User: The target is an ORF6C domain-containing protein from Limosilactobacillus: MIKSNEIVGKSTGHVAQKKRTRLMAEMVTSIDELDTRVTSLEDTMRINGTQEYKIHEKGKASVMKVLGGKDTPAYKKLGRKVFSAIWSEFKHYFDIPRYNELPAKRFKDGLKFVETWHTKQELLMNIEELNKGVSND

The starting nanobody, numbered sequentially, is: QVQLQESGGGLVQAGGSLRLSCAASGYTDIIDSMGWYRQAPGKEREFVAAITDDGSTFYADSVKGRFTISRDNAKNTVYLQMNSLKPEDTAVYYCAAHSYGGDYINYWGQGTQVTVSS

All structures and binding outcomes here are computed, not measured.

Should Asp29Glu with Ser33Met and Tyr59Leu be considered a gain-of-binding mutant? In CDR1, Asp29 grazes target Lys70 and Ser33 hydrogen-bonds to target Tyr53; CDR2's Tyr59 brushes target Gly49 and Thr50.

Advisor: No, predicted binding falls sharply, leaving no reliable pose. Methionine cannot replace serine's hydroxyl bond, which may matter, but no replacement is tested alone.

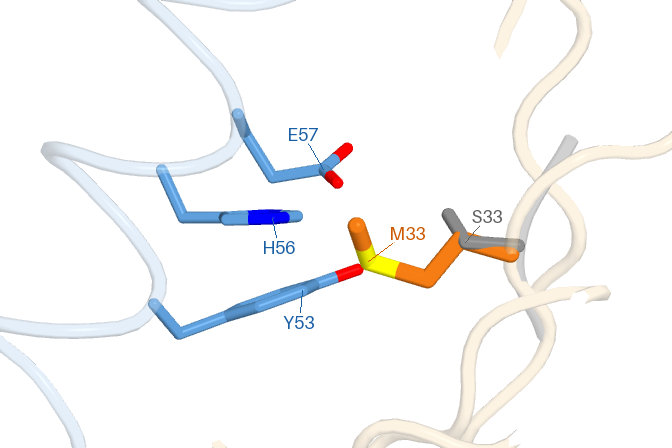
Ser33Met is overlaid on the parent's pose, with the old side chain gray, the new orange, and target Tyr53, His56 and Glu57 blue. Dashes in these pictures mark polar contacts in a single prediction; some don't hold up in repeat predictions, and the text doesn't count them.

User: CDR3's Gly102 lightly touches target Gly69. With Gly102Asp, does the binder hold on differently?

Advisor: Yes, it is predicted to lose much of its hold, with no dependable placement. This loop may need glycine's smallness or flexibility.

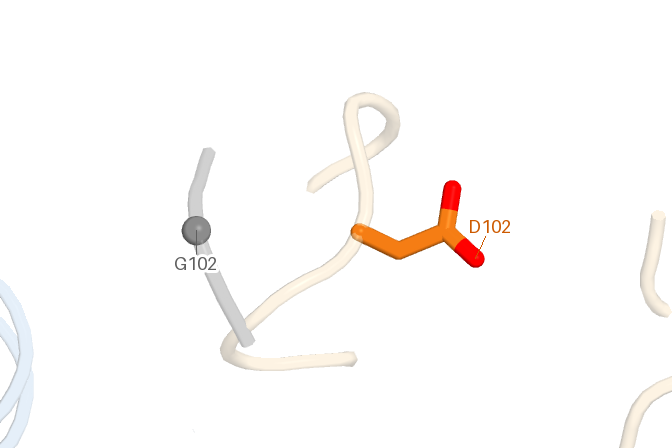
Gly102Asp is overlaid on the parent's pose.

User: Characterise the effect of Ala50Leu in CDR2, where alanine rests against target Tyr53.

Advisor: Very unfavourable: modelled binding suffers, and no clear pose emerges. Leucine probably crowds a ring that alanine's methyl group accommodates.

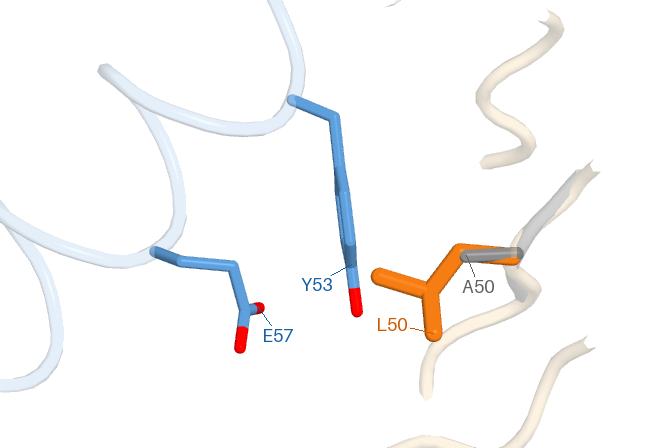
Ala50Leu is overlaid beside target Tyr53 and Glu57.

User: CDR1's Ile31 grazes target Lys70. Is Ile31Val a gain-of-binding mutant?

Advisor: Yes, it gains predicted binding and becomes the parent. Val31 and Tyr100 form backbone hydrogen bonds with target Lys70. Target Lys60 trades its salt bridge from binder Asp53 to Asp32 and gains a hydrogen bond from binder Ser33. Ser33 releases target Tyr53, and binder Thr52 leaves target His56. The smaller side chain may let the loops settle differently.

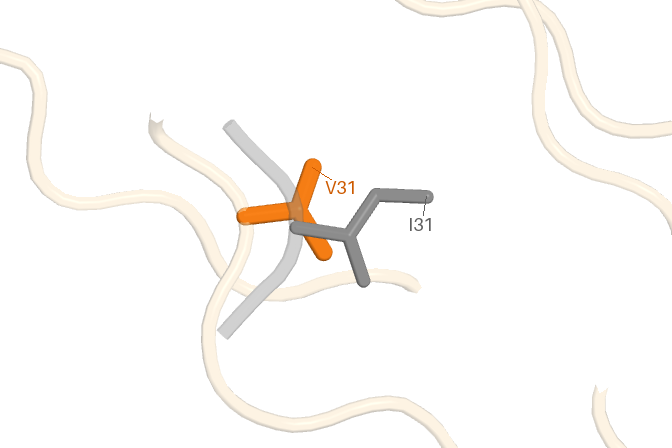
Ile31Val is shown close up.

User: CDR3's Tyr100 hydrogen-bonds to target Glu57 and the Lys70 backbone, and lies against target Lys60, Ala61 and Met64. Does Tyr100Glu change the hold?

Advisor: Yes, the predicted hold is far weaker, with no trustworthy pose. Glutamate likely sacrifices the ring's packing while bringing negative charge near target Glu57.

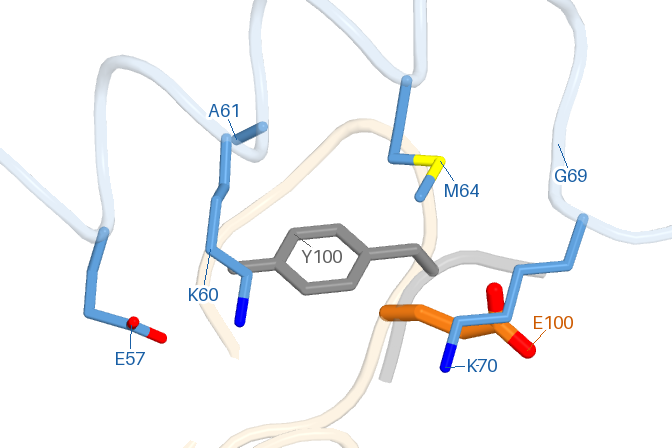
Tyr100Glu appears with target Glu57, Lys60, Ala61 and Met64.

User: Characterise Asp29Pro, Ser33Asn and Tyr100Phe together. Asp29 brushes target Lys70, Ser33 now hydrogen-bonds to target Glu57 and Lys60, and Tyr100 sits as just described.

Advisor: Favourable: computed binding improves, making this the parent. Asn33 hydrogen-bonds to target Tyr53 and Lys60, Phe100 covers target Ala61 and Met64, and Pro29 has no lasting contact. Binder Ile30 meets target Lys70, Asp53 regains target Lys60, and His98 bonds to target Glu57, although Val31 loses its backbone bond. Asparagine's amide may suit this polar network, but the credit cannot be divided.

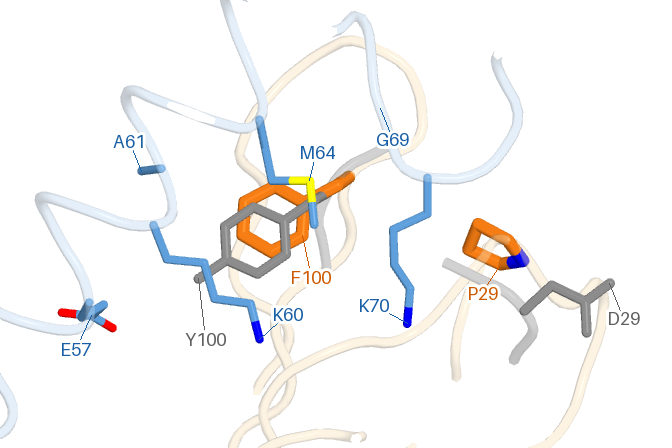
Tyr100Phe and Asp29Pro appear with target Ala61, Met64 and Lys70.

User: Does combining Ile30Leu, Phe58Thr and Tyr59Phe gain binding? CDR1's Ile30 leans on target Lys70, CDR2's Phe58 lies across target Glu52, Tyr53 and His56, and Tyr59 skims target Gly49 and Thr50.

Advisor: No, predicted binding drops steeply, and the pose is uncertain. Threonine probably cannot cover the helix surface as Phe58 does, though the other replacements may contribute.

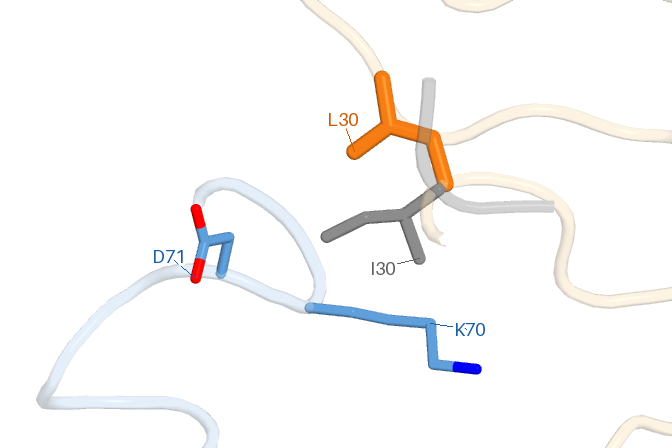
Ile30Leu is overlaid beside target Lys70 and Asp71.

User: Do Phe58Gly, His98Ile and Gly101Asp together alter the hold? Phe58 covers that same patch; in CDR3, His98 presses against and hydrogen-bonds to target Glu57, while Gly101 has no regular partner.

Advisor: Yes, the modelled hold is much poorer, without a credible pose. Losing both aromatic packing and a partner for target Glu57 is a plausible cause.

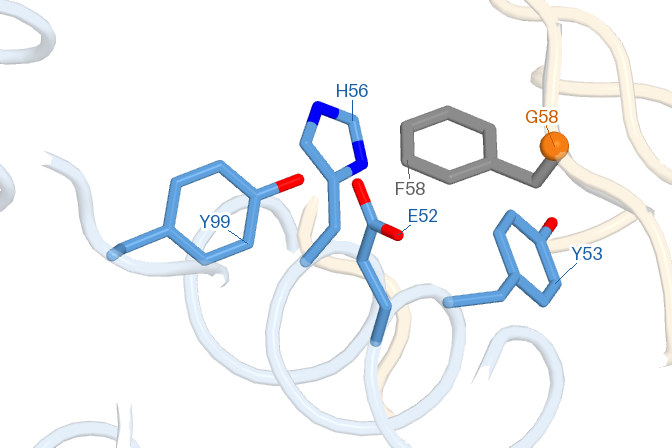
Phe58Gly is overlaid beside target Glu52, Tyr53 and His56.

User: Characterise Phe100Tyr with Gly101Tyr and Gly102Leu. Phe100 contacts target Ala61 and Met64, Gly101 touches nothing consistently, and Gly102 grazes target Gly68.

Advisor: Unfavourable: predicted binding suffers. Tyr100 lies against target Lys60, Ala61 and Met64, but Tyr101 only skims the target's Gly68–Lys70 loop and Leu102 finds no stable partner. Binder His98 gains packing against target Tyr53, while Ile30, Asp32 and Tyr104 lose contacts with target Lys70, Lys60 and Ala61, respectively. Bulk replacing the glycines may disturb the surrounding fit.

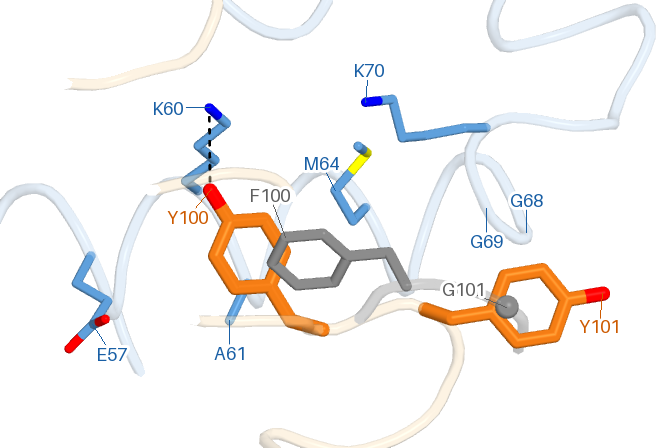
Phe100Tyr and Gly101Tyr appear with target Lys60, Met64, Gly68 and Lys70.

User: Is His98Arg with Phe100Ile and Tyr104Val a gain-of-binding mutant? In CDR3, His98 and Tyr104 hydrogen-bond to target Glu57, Tyr104 also touches target Ala61, and Phe100 covers target Ala61 and Met64.

Advisor: No, a large loss is predicted. Arg98 forms a salt bridge with target Glu57, but Ile100 merely brushes target Met64 and Val104 disengages. The pose moves, separating binder Ile30 from target Lys70 and breaking binder Asn33's bond to target Lys60. The new charge pair apparently cannot offset the lost rings.

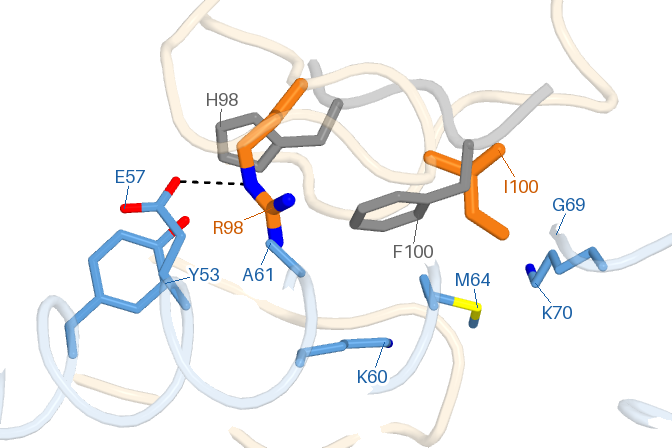
Phe100Ile and His98Arg appear with target Glu57, Ala61 and Met64.

User: CDR1's Tyr27 has no persistent target contact. Does Tyr27Phe change the hold?

Advisor: Not really; the prediction is about the same, and the parent stays. Phe27 also lacks a partner, so the hydroxyl seems dispensable.

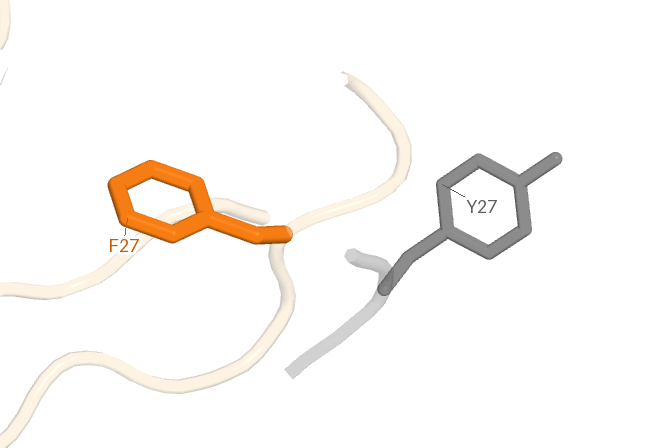
Tyr27Phe is shown close up.

User: Characterise Phe100Leu alone, replacing the ring against target Ala61 and Met64.

Advisor: Unfavourable: computed binding weakens. Leu100 reaches target Lys60, Met64 and Lys70 but leaves Ala61. A flat aromatic ring seems to suit this surface better than a branched hydrophobic chain.

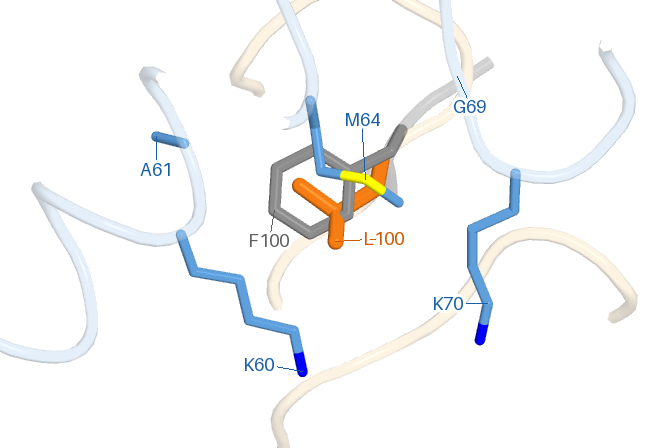
Phe100Leu appears with target Lys60, Ala61, Met64 and Lys70.

User: Does combining Asn33Ala, Phe58Tyr and Asn106Arg gain binding? Asn33 bonds to target Tyr53 and Lys60, Phe58 covers target Glu52, Tyr53 and His56, and CDR3's Asn106 has no stable contact.

Advisor: No, predicted binding is far worse, with no settled pose. Removing asparagine's hydrogen bonds or crowding in tyrosine's hydroxyl could be responsible; this mutant cannot separate the effects.

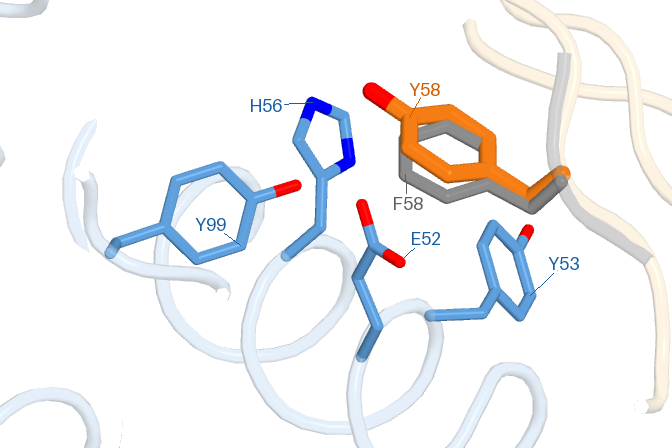
Phe58Tyr is overlaid beside target Glu52, Tyr53, His56 and Tyr99.

User: With Ile30Ser, Phe100Tyr and Asn106Arg, is the hold different? Ile30 rests on target Lys70, Phe100 on target Ala61 and Met64, and Asn106 remains unengaged.

Advisor: Yes, it is expected to hold on better and becomes the parent. Arg106 forms a salt bridge with target Glu57. Tyr100 lies against target Lys60, Ala61 and Met64, and both it and Val31 regain backbone bonds to target Lys70. Ser30 only grazes target Lys70 and Asp71, and binder Asp53 loses its bridge to target Lys60. The new charge pair and restored backbone bonds may both help, though neither is isolated.

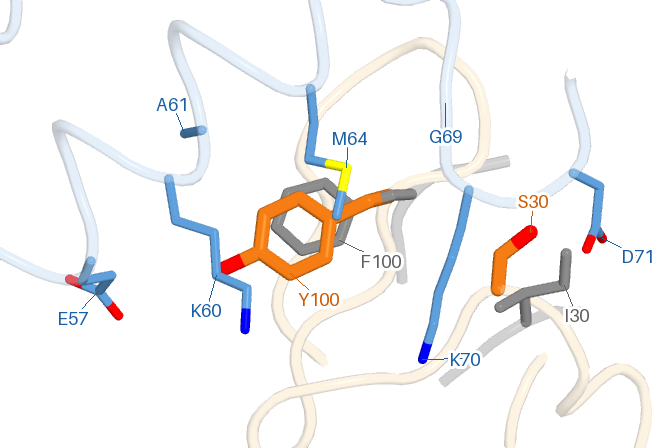
Phe100Tyr and Ile30Ser appear with target Lys60, Met64, Lys70 and Asp71.

User: Characterise Asp32Gln with His98Ile and Tyr100Gln. CDR1's Asp32 forms salt bridges with target Lys60 and Lys70, His98 bonds to target Glu57, and Tyr100 has the contacts just described.

Advisor: Strongly unfavourable: modelled binding suffers, and no placement is convincing. Removing a charge, a hydrogen-bond donor and a packing ring together probably strips away too much.

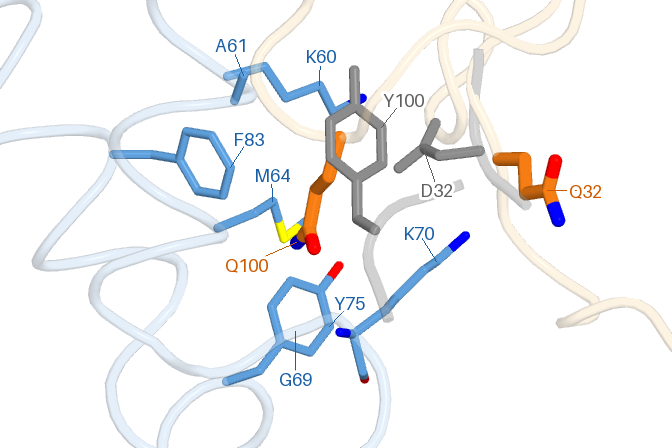
Tyr100Gln and Asp32Gln are overlaid beside target Lys60, Met64 and Lys70.

User: Should Ala50Leu with Asp53Gln and Gly101Tyr count as gaining binding? Ala50 touches target Tyr53, binder Asp53 pairs with target Lys70, and Gly101 brushes target Gly68.

Advisor: No, it loses heavily in the prediction, and its pose is unresolved. Ala50Leu alone is damaging in the starting design, so crowding there may suffice; losing the salt bridge could add to it.

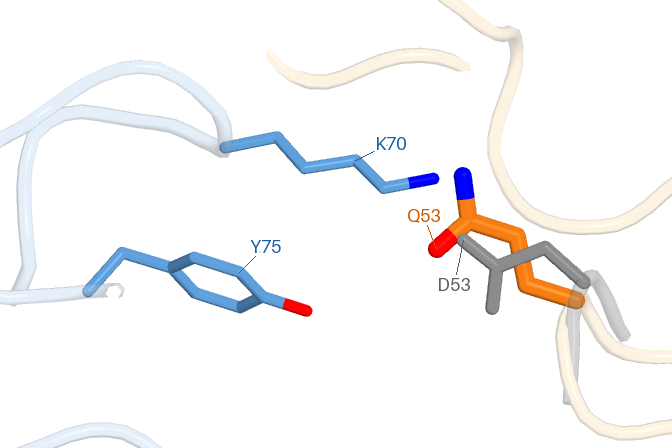
Asp53Gln is overlaid beside target Lys70 and Tyr75.

User: Do Ser30Thr, Asp53Ser and Arg106Lys together change the hold? Ser30 skims target Lys70 and Asp71, while Asp53 and Arg106 form salt bridges with target Lys70 and Glu57, respectively.

Advisor: Not really; predicted binding is similar, so the parent stays. Thr30 sits more snugly against target Lys70 and Asp71, Ser53 only grazes Lys70, and Lys106 preserves the bridge to target Glu57. Either Asp53's charge is dispensable or the added packing may compensate.

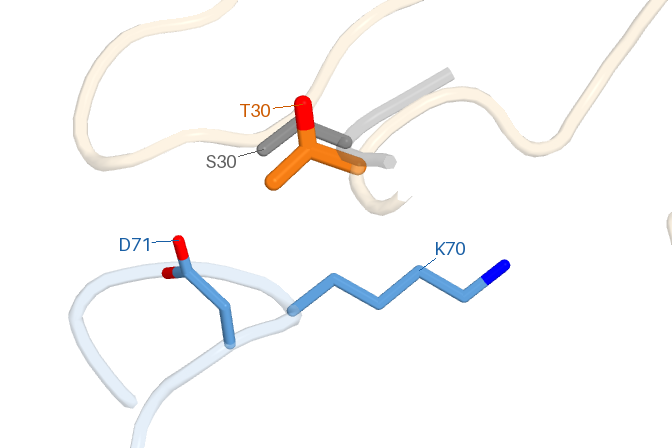
Ser30Thr appears with target Lys70 and Asp71.

User: Which design is best overall, and what does this target want?

Advisor: The best carries Asp29Pro, Ile30Ser, Ile31Val, Ser33Asn and Asn106Arg. Its interface is confidently modelled, and its predicted binding is far better than the starting design's: QVQLQESGGGLVQAGGSLRLSCAASGYTPSVDNMGWYRQAPGKEREFVAAITDDGSTFYADSVKGRFTISRDNAKNTVYLQMNSLKPEDTAVYYCAAHSYGGDYIRYWGQGTQVTVSS

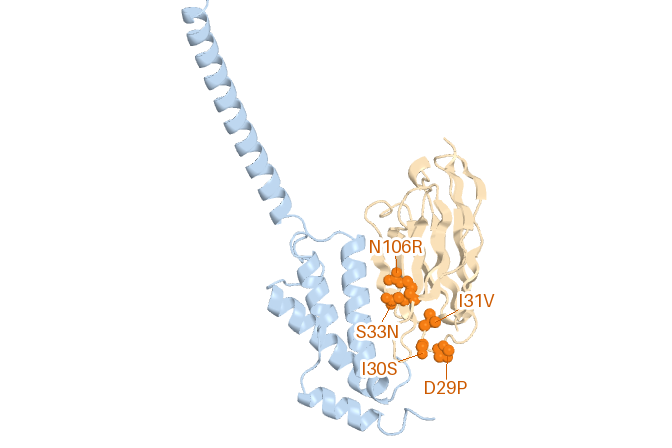
The whole complex shows the target pale blue, the binder pale orange, and side chains changed from the start as orange spheres.

The predictions favour aromatic rings against the target's helical surface: Phe47 on target Thr50 and Tyr53, Phe58 across target Glu52, Tyr53 and His56, and tyrosine or phenylalanine at binder position 100 over target Ala61 and Met64. Framework Asp61 contacts target Asn48 and Gly49, though it and Phe47 go untested.

They also favour complementary polar groups: acidic Asp32 between target Lys60 and Lys70, Asn33's amide linking target Tyr53 and Lys60, and binder His98, Tyr104 and a positive residue at 106 around target Glu57. Valine is preferred to isoleucine at binder position 31.

They argue against bulk at binder position 50, acidic or non-aromatic residues at 100, and aspartate at 102. Less certainly, since the evidence comes from combined replacements, they disfavour replacing Phe58 or His98, or enlarging Gly101.